Mutational analysis of an antibody Fv designed against a bacterial thioesterase-like protein

The target was a bacterial fluoroacetyl-CoA-specific thioesterase-like domain-containing protein: MKPEFKEGLSAEVEKETTEADSAPHLARPVFSTPAMVALMERTSIALLKPYMEEGENSVGAKICVSHIAGTIIGQKVRCKSTVEAIAGRRVTFAVVAYNEKEKIGEGTHERVVIQAKRFAAQ

The starting design was an antibody Fv: VH: QVQLVQSGAEVKKPGASVKVSCKASGYTITRSFINWMRQAPGQGLEWMGWINASLGTTKYADKFQGRVTFTLDTSISTAYMELSRLRSDDTAVYYCARMDIVTARGFDYWGQGTLVTVSS VL: DVVMTQSPLSLPVTLGQPASISCRSSQSLEEIIFLYGPHWYLQKPGQSPQLLIYKNSNRFSGVPDRFSGSGSGTDFTLKISRVEAEDVGVYYCMQLLHNPVTFGQGTKLEIK

Predicted structure:
Amino acid sequence: MKPEFKEGLSAEVEKETTEADSAPHLARPVFSTPAMVALMERTSIALLKPYMEEGENSVGAKICVSHIAGTIIGQKVRCKSTVEAIAGRRVTFAVVAYNEKEKIGEGTHERVVIQAKRFAAQ
Amino acid sequence: QVQLVQSGAEVKKPGASVKVSCKASGYTITRSFINWMRQAPGQGLEWMGWINASLGTTKYADKFQGRVTFTLDTSISTAYMELSRLRSDDTAVYYCARMDIVTARGFDYWGQGTLVTVSS
Amino acid sequence: DVVMTQSPLSLPVTLGQPASISCRSSQSLEEIIFLYGPHWYLQKPGQSPQLLIYKNSNRFSGVPDRFSGSGSGTDFTLKISRVEAEDVGVYYCMQLLHNPVTFGQGTKLEIK
């Protein structure tokens, strides 16, 4: 990781929700918990990207979150990820997500920074 | 001022189709679901399904699956309900109603209704 | 399907007196994450339904404060503290949580 990488850094990702993000079988399509988790992971990956060195990547190690409000599909959602702790190669993020009205989820995510193996496709 | 204005009354024979329009004004139609209900003479309300005006996706109540189609023309802020293979028990007043996707306050604005009479 | 059962189906009321309408659902309408109900509508004679109460207890814009909703779980009530002539019509409860969307049978309120 680059020397500028430190606790307190943050990133945000916004997306429009689609039917692919929905929980099936309810009277209305709603933004699913797995889709919110995916947004939180994507936001944390996006936070790391400017601070990655050549050949570095990250893998998810833990996710622990609450989904606290519903979101009808067609709304925008956004997530903020903040570096909460750094312990060697392990990074802990505070994650929070919102719909257009209110906070919809919050918790923590952990990623491990690794040296990605290269595979030449011939 | 939110308003839904439906097309006029129709008289149809069994086996025909009907297409009811629902024109929205006073808000951005793509920020809502348009729900369709019907009410047979002297009866209660029956939900037929919805179209998500943001995504163009639809859901139909099982009773109407295969006979009803919801469509949308966002350029004129108009939703459509087409019911095919009509029979006499399809005689009803048909309503459109919106649900705002953000506030989700039930069906807050309704069209004036469209009487469809199916007679042999 | 979730059955919404209203009681009474016919409700004659003296002007200025209170009125109460019960709605019972066959499944719980309480949910933390999703929209929960019921929602209450008034259909005046010859008119389309109009929203009175959404999400059990919230009055819609322009609805007089003599209307109130309450209840939890499967048992819900719409109250009118003082009935006025303009309150005549058929009242419906509706649930939006469970597929498919369902309405109660309606309660016809009349001035006696």

The site consisted mostly of target loops, notably P24 to V30 and I68 to Q75, together with E19, H67, E100 and K101. Residues were numbered sequentially along each chain, without an antibody numbering scheme. Nothing was measured experimentally; all structures and binding effects were computational predictions. Each round mutated the best design so far, termed the working design, and was compared with it.

In round 1, heavy-chain F33L greatly improved predicted binding relative to the starting design. This CDR-H1 position lay against target P29 and I72 with either side chain, while heavy-chain K59 gained a hydrogen bond to the backbone of target L26. The smaller leucine may have let neighbouring residues settle against the target while preserving hydrophobic contact. The variant became the working design.

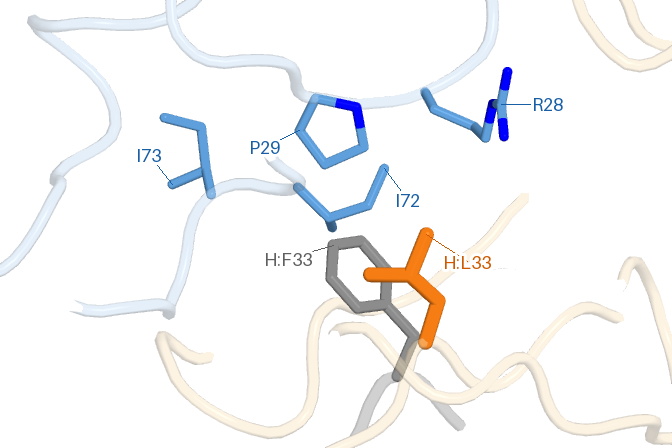
Heavy-chain F33L is shown with the old side chain in gray, the new one in orange, and target R28, P29, I72 and I73 in blue. Throughout, dashed lines are the polar contacts of just the one model drawn; the text follows the consensus of the predictions, so the two can differ.

In round 2, the heavy-chain L33Y/M99F variant was predicted to show much weaker binding than the working design. Tyrosine kept leucine's contacts, reached target R28 and hydrogen-bonded to the target I73 backbone. In CDR-H3, phenylalanine met target R28 and I72 as methionine had, but the heavy-chain K59 hydrogen bond disappeared. The added rings may have crowded the interface, although their effects could not be separated. Neither mutation was kept.

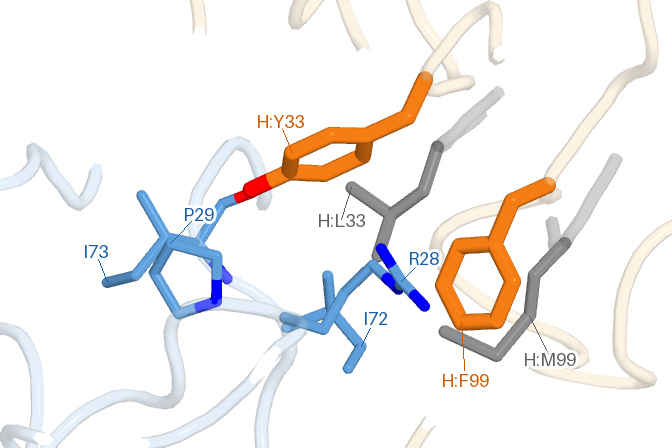
Heavy-chain L33Y/M99F is shown with target R28, P29, I72 and I73.

In round 3, the heavy-chain M99F/light-chain N99A variant's computed affinity for the target decreased sharply. Phenylalanine again retained methionine's partners, and light-chain position 99, in CDR-L3, only grazed target H25, L26 and A27 before and after. Apart from another loss of the heavy-chain K59 hydrogen bond, the contacts offered little explanation. The pair was discarded.

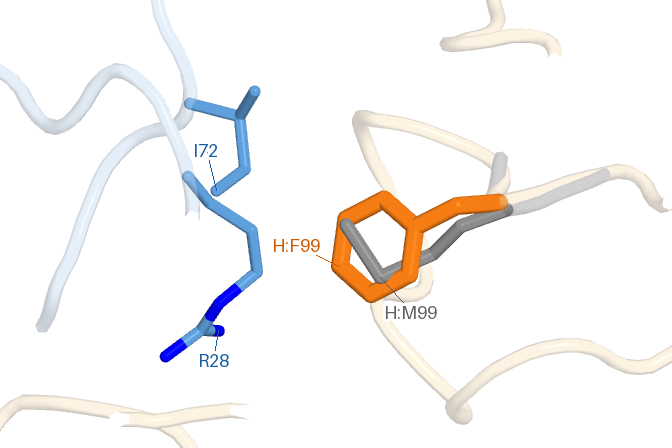
Heavy-chain M99F is shown with target R28 and I72.

In round 4, heavy-chain I101T yielded a predicted looser binder and was set aside. This CDR-H3 isoleucine had rested against target I72, G74 and Q75. Threonine preserved the backbone hydrogen bond to Q75 but packed only against I72, and heavy-chain T57 lost its packing with target E19. The smaller, more polar side chain probably covered too little of the loop.

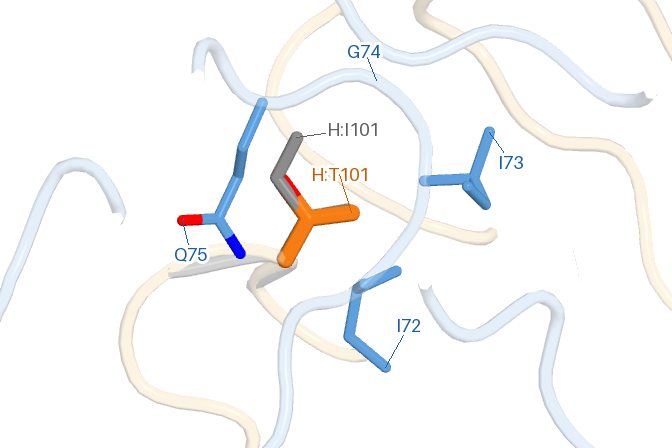
Heavy-chain I101T is shown with target I72, I73, G74 and Q75.

In round 5, light-chain I33L rendered the binder neither clearly more nor less potent in predicted binding. The CDR-L1 isoleucine had contacted target H67 and A69, with a hydrogen bond between its backbone and that of target G70. Leucine instead contacted H67 and I68 and lacked that bond. The arrangements appeared roughly equivalent, and isoleucine was retained.

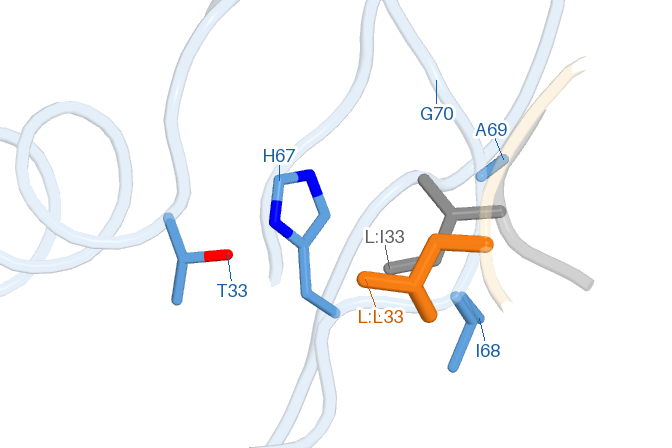
Light-chain I33L is shown with target T33, H67, I68, A69 and G70.

In round 6, with the working design as the baseline, heavy-chain L33Y alone lowered predicted affinity. Tyrosine maintained packing with target P29 and I72 and added a hydrogen bond to the I73 backbone, but heavy-chain K59 lost its bond to target L26. Both aromatic residues tried here thus fared worse than leucine, suggesting that ring bulk cost more than a new hydrogen bond supplied. Leucine stayed.

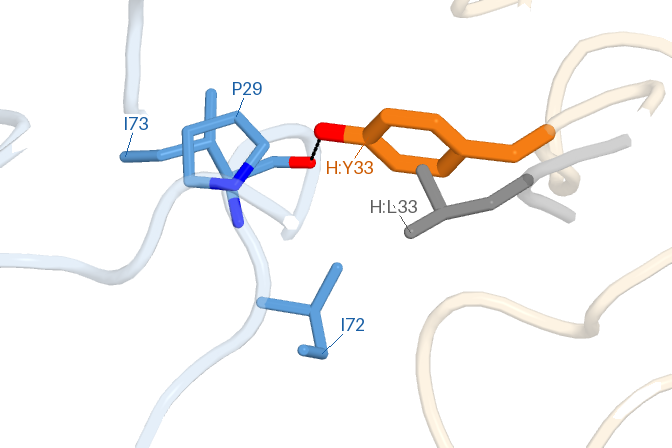
Heavy-chain L33Y is shown with target P29, I72 and I73.

In round 7, heavy-chain I101E greatly weakened predicted binding and was rejected. Glutamate retained the backbone hydrogen bond and packing with target Q75 but gave up I72 and G74. New contacts from heavy-chain L55, K59 and V102 did not compensate. The penalty exceeded that of threonine, plausibly because lost hydrophobic packing was compounded by placing a negative charge near target E100.

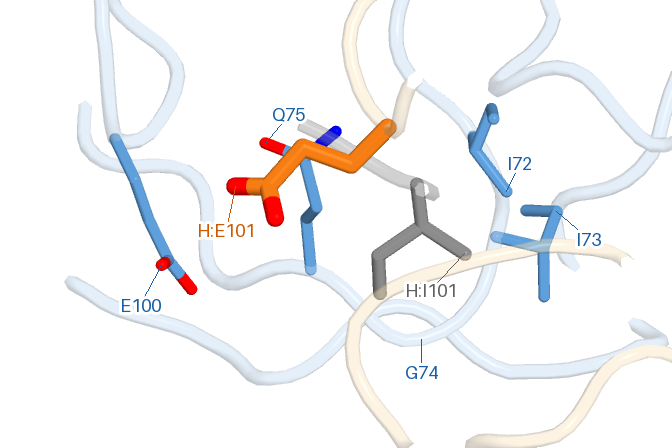
Heavy-chain I101E is shown with target I72 to Q75 and E100.

In round 8, the heavy-chain N52M variant was expected to bind far more weakly than the working design. The CDR-H2 asparagine had hydrogen-bonded to the target I73 backbone, whereas methionine simply lay against target P29 and I73. Heavy-chain L33 and M99 also lost contact with target I72. Replacing the short amide probably deprived a backbone group of its partner and disturbed nearby packing. The mutation was dropped.

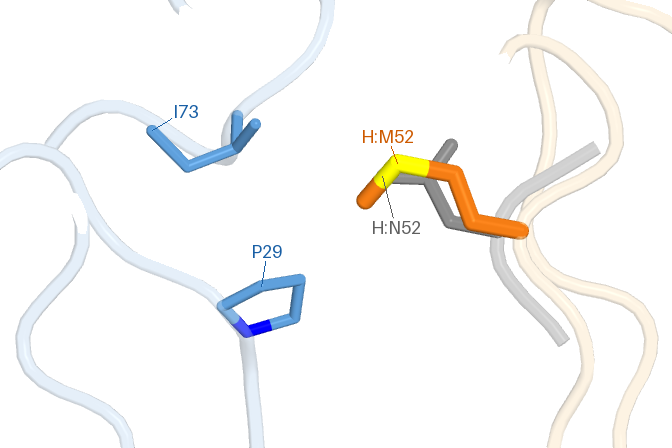
Heavy-chain N52M is shown with target P29 and I73.

In round 9, the heavy-chain R31K/I101W variant's modelled affinity decreased. In CDR-H1, lysine preserved arginine's salt bridge to target E100 but not its hydrogen bond to the target G74 backbone. Tryptophan touched target I72 and Q75 but lacked isoleucine's G74 contact and backbone hydrogen bond. Nearby, heavy-chain L55 gained packing while L33 and V102 lost some. Either the missing guanidinium group or the bulky indole could have been responsible, and neither mutation advanced.

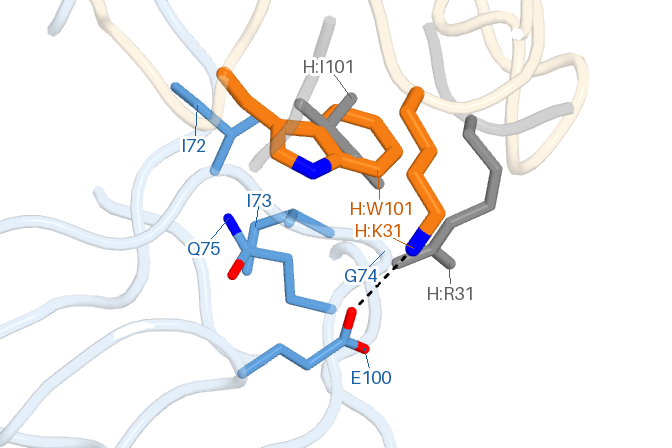
Heavy-chain R31K/I101W is shown with target I72 to Q75 and E100.

In round 10, heavy-chain W50V, applied to the working design, was predicted to yield a looser binder. The CDR-H2 tryptophan had hydrogen-bonded to the target A27 backbone and leaned on target P29, while valine made no stable target contact. Heavy-chain L33 and M99 also lost packing, despite gains by heavy-chain L55 and light-chain N99. Valine has no side-chain donor and was presumably too short to replace the indole, so tryptophan remained.

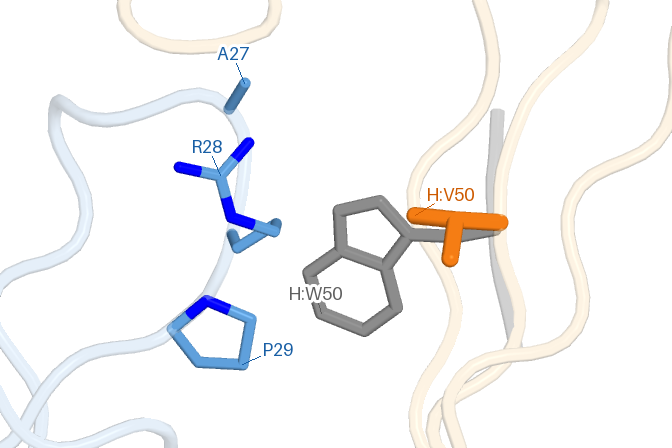
Heavy-chain W50V is shown with target A27, R28 and P29.

In round 11, heavy-chain R31I/light-chain F34M rendered the binder less potent in modelled binding and was not adopted. Isoleucine lost arginine's salt bridge to target E100 and its hydrogen bond to G74, leaving no lasting contact. In CDR-L1, methionine met target V30 and G70 just as phenylalanine had, and heavy-chain K59 gained a bond to the target P24 backbone. Losing arginine seemed the likelier cause, but neither mutation was tested alone.

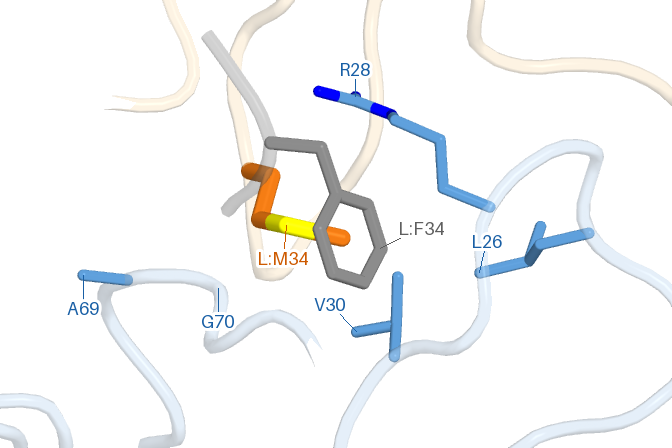
Light-chain F34M is shown with target L26, R28, V30, A69 and G70.

In round 12, measured against the working design by computation, heavy-chain N52F/S54L greatly lowered predicted affinity. Phenylalanine exchanged the hydrogen bond to the target I73 backbone for packing with P29 and I73, and leucine settled against target G74, which serine had only skimmed. Heavy-chain L55 gained target I73, but heavy-chain L33 lost I72. The resemblance to round 8 suggested that nonpolar contact was a poor substitute for asparagine's bond, although S54L may have contributed. Both were discarded.

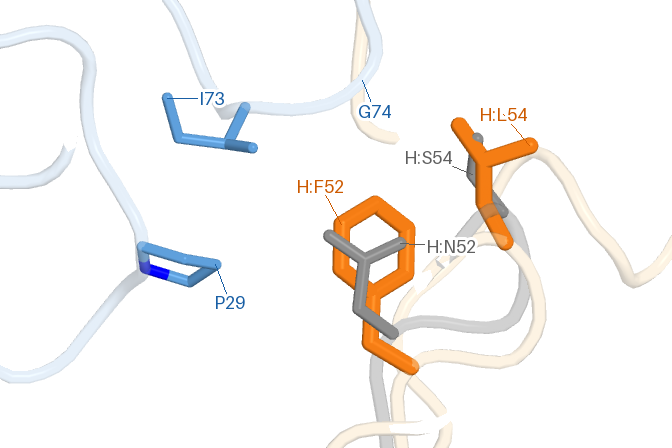
Heavy-chain N52F/S54L is shown with target P29, I73 and G74.

In round 13, heavy-chain N52M/light-chain L96E left predicted binding about unchanged. Methionine again forfeited the hydrogen bond to target I73. In CDR-L3, glutamate kept leucine's packing against target R28 and replaced its backbone hydrogen bond with a salt bridge, while light-chain N99 gained contact with target A27. Because N52M alone had been strongly unfavourable, L96E evidently offset it, probably through charge pairing. The working design stayed as it was.

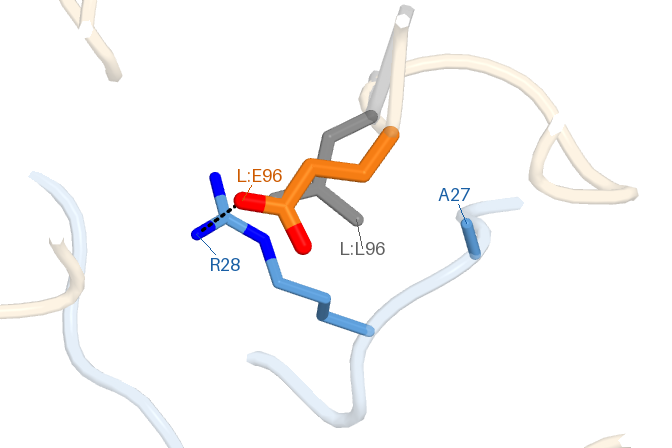
Light-chain L96E is shown with target A27 and R28.

In round 14, the heavy-chain M99F/light-chain L96E variant was predicted to show stronger binding and became the working design. Glutamate again formed the salt bridge to target R28, and phenylalanine retained methionine's contacts with R28 and I72. Target R28 also gained a hydrogen bond from heavy-chain N35 and packing from heavy-chain F107, although heavy-chain L33 lost target I72 and light-chain I33 lost target H67. Closer enclosure of the arginine plausibly explained the gain. M99F had appeared in much poorer variants and was never tested alone, so the improvement could be assigned only to the pair.

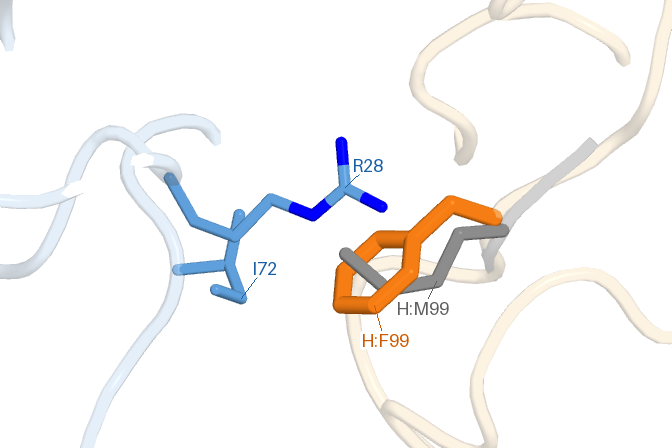
Heavy-chain M99F is shown with target R28 and I72.

The best design overall carried heavy-chain F33L/M99F and light-chain L96E, and its predicted binding was far better than that of the starting design: VH: QVQLVQSGAEVKKPGASVKVSCKASGYTITRSLINWMRQAPGQGLEWMGWINASLGTTKYADKFQGRVTFTLDTSISTAYMELSRLRSDDTAVYYCARFDIVTARGFDYWGQGTLVTVSS VL: DVVMTQSPLSLPVTLGQPASISCRSSQSLEEIIFLYGPHWYLQKPGQSPQLLIYKNSNRFSGVPDRFSGSGSGTDFTLKISRVEAEDVGVYYCMQELHNPVTFGQGTKLEIK

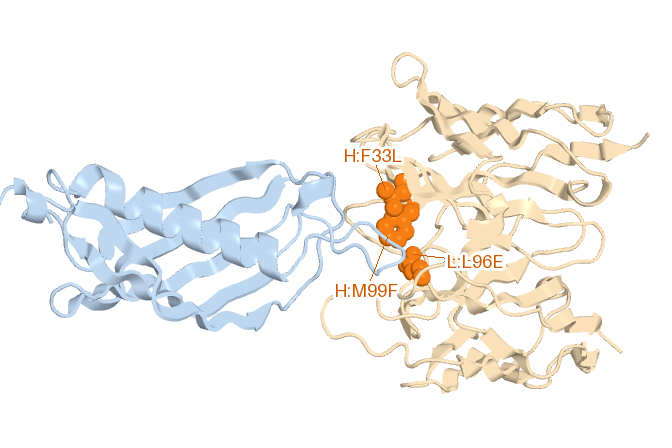
The whole final complex is shown with the target in pale blue, the binder in pale orange, and side chains that differ from the start as orange spheres.

Taken together, the predictions favoured a binder that surrounded target R28, with an acidic residue at light-chain 96, a hydrogen-bond partner at heavy-chain 35 and hydrophobic packing from heavy-chain 99 and 107. Phenylalanine at heavy-chain 99 was favoured only alongside that glutamate. Over target P29 and the I72 to Q75 loop, medium-sized aliphatic residues were preferred: leucine at heavy-chain 33 and isoleucine at heavy-chain 101. The target's loop backbone was best matched by the hydrogen-bonding side chains of heavy-chain W50 and N52, and probably R31, which also paired with target E100. Light-chain 33 tolerated isoleucine or leucine. On the heavy chain, the predictions disfavoured aromatic rings at 33, polar or acidic residues at 101, a small residue at 50 and nonpolar replacements at 52.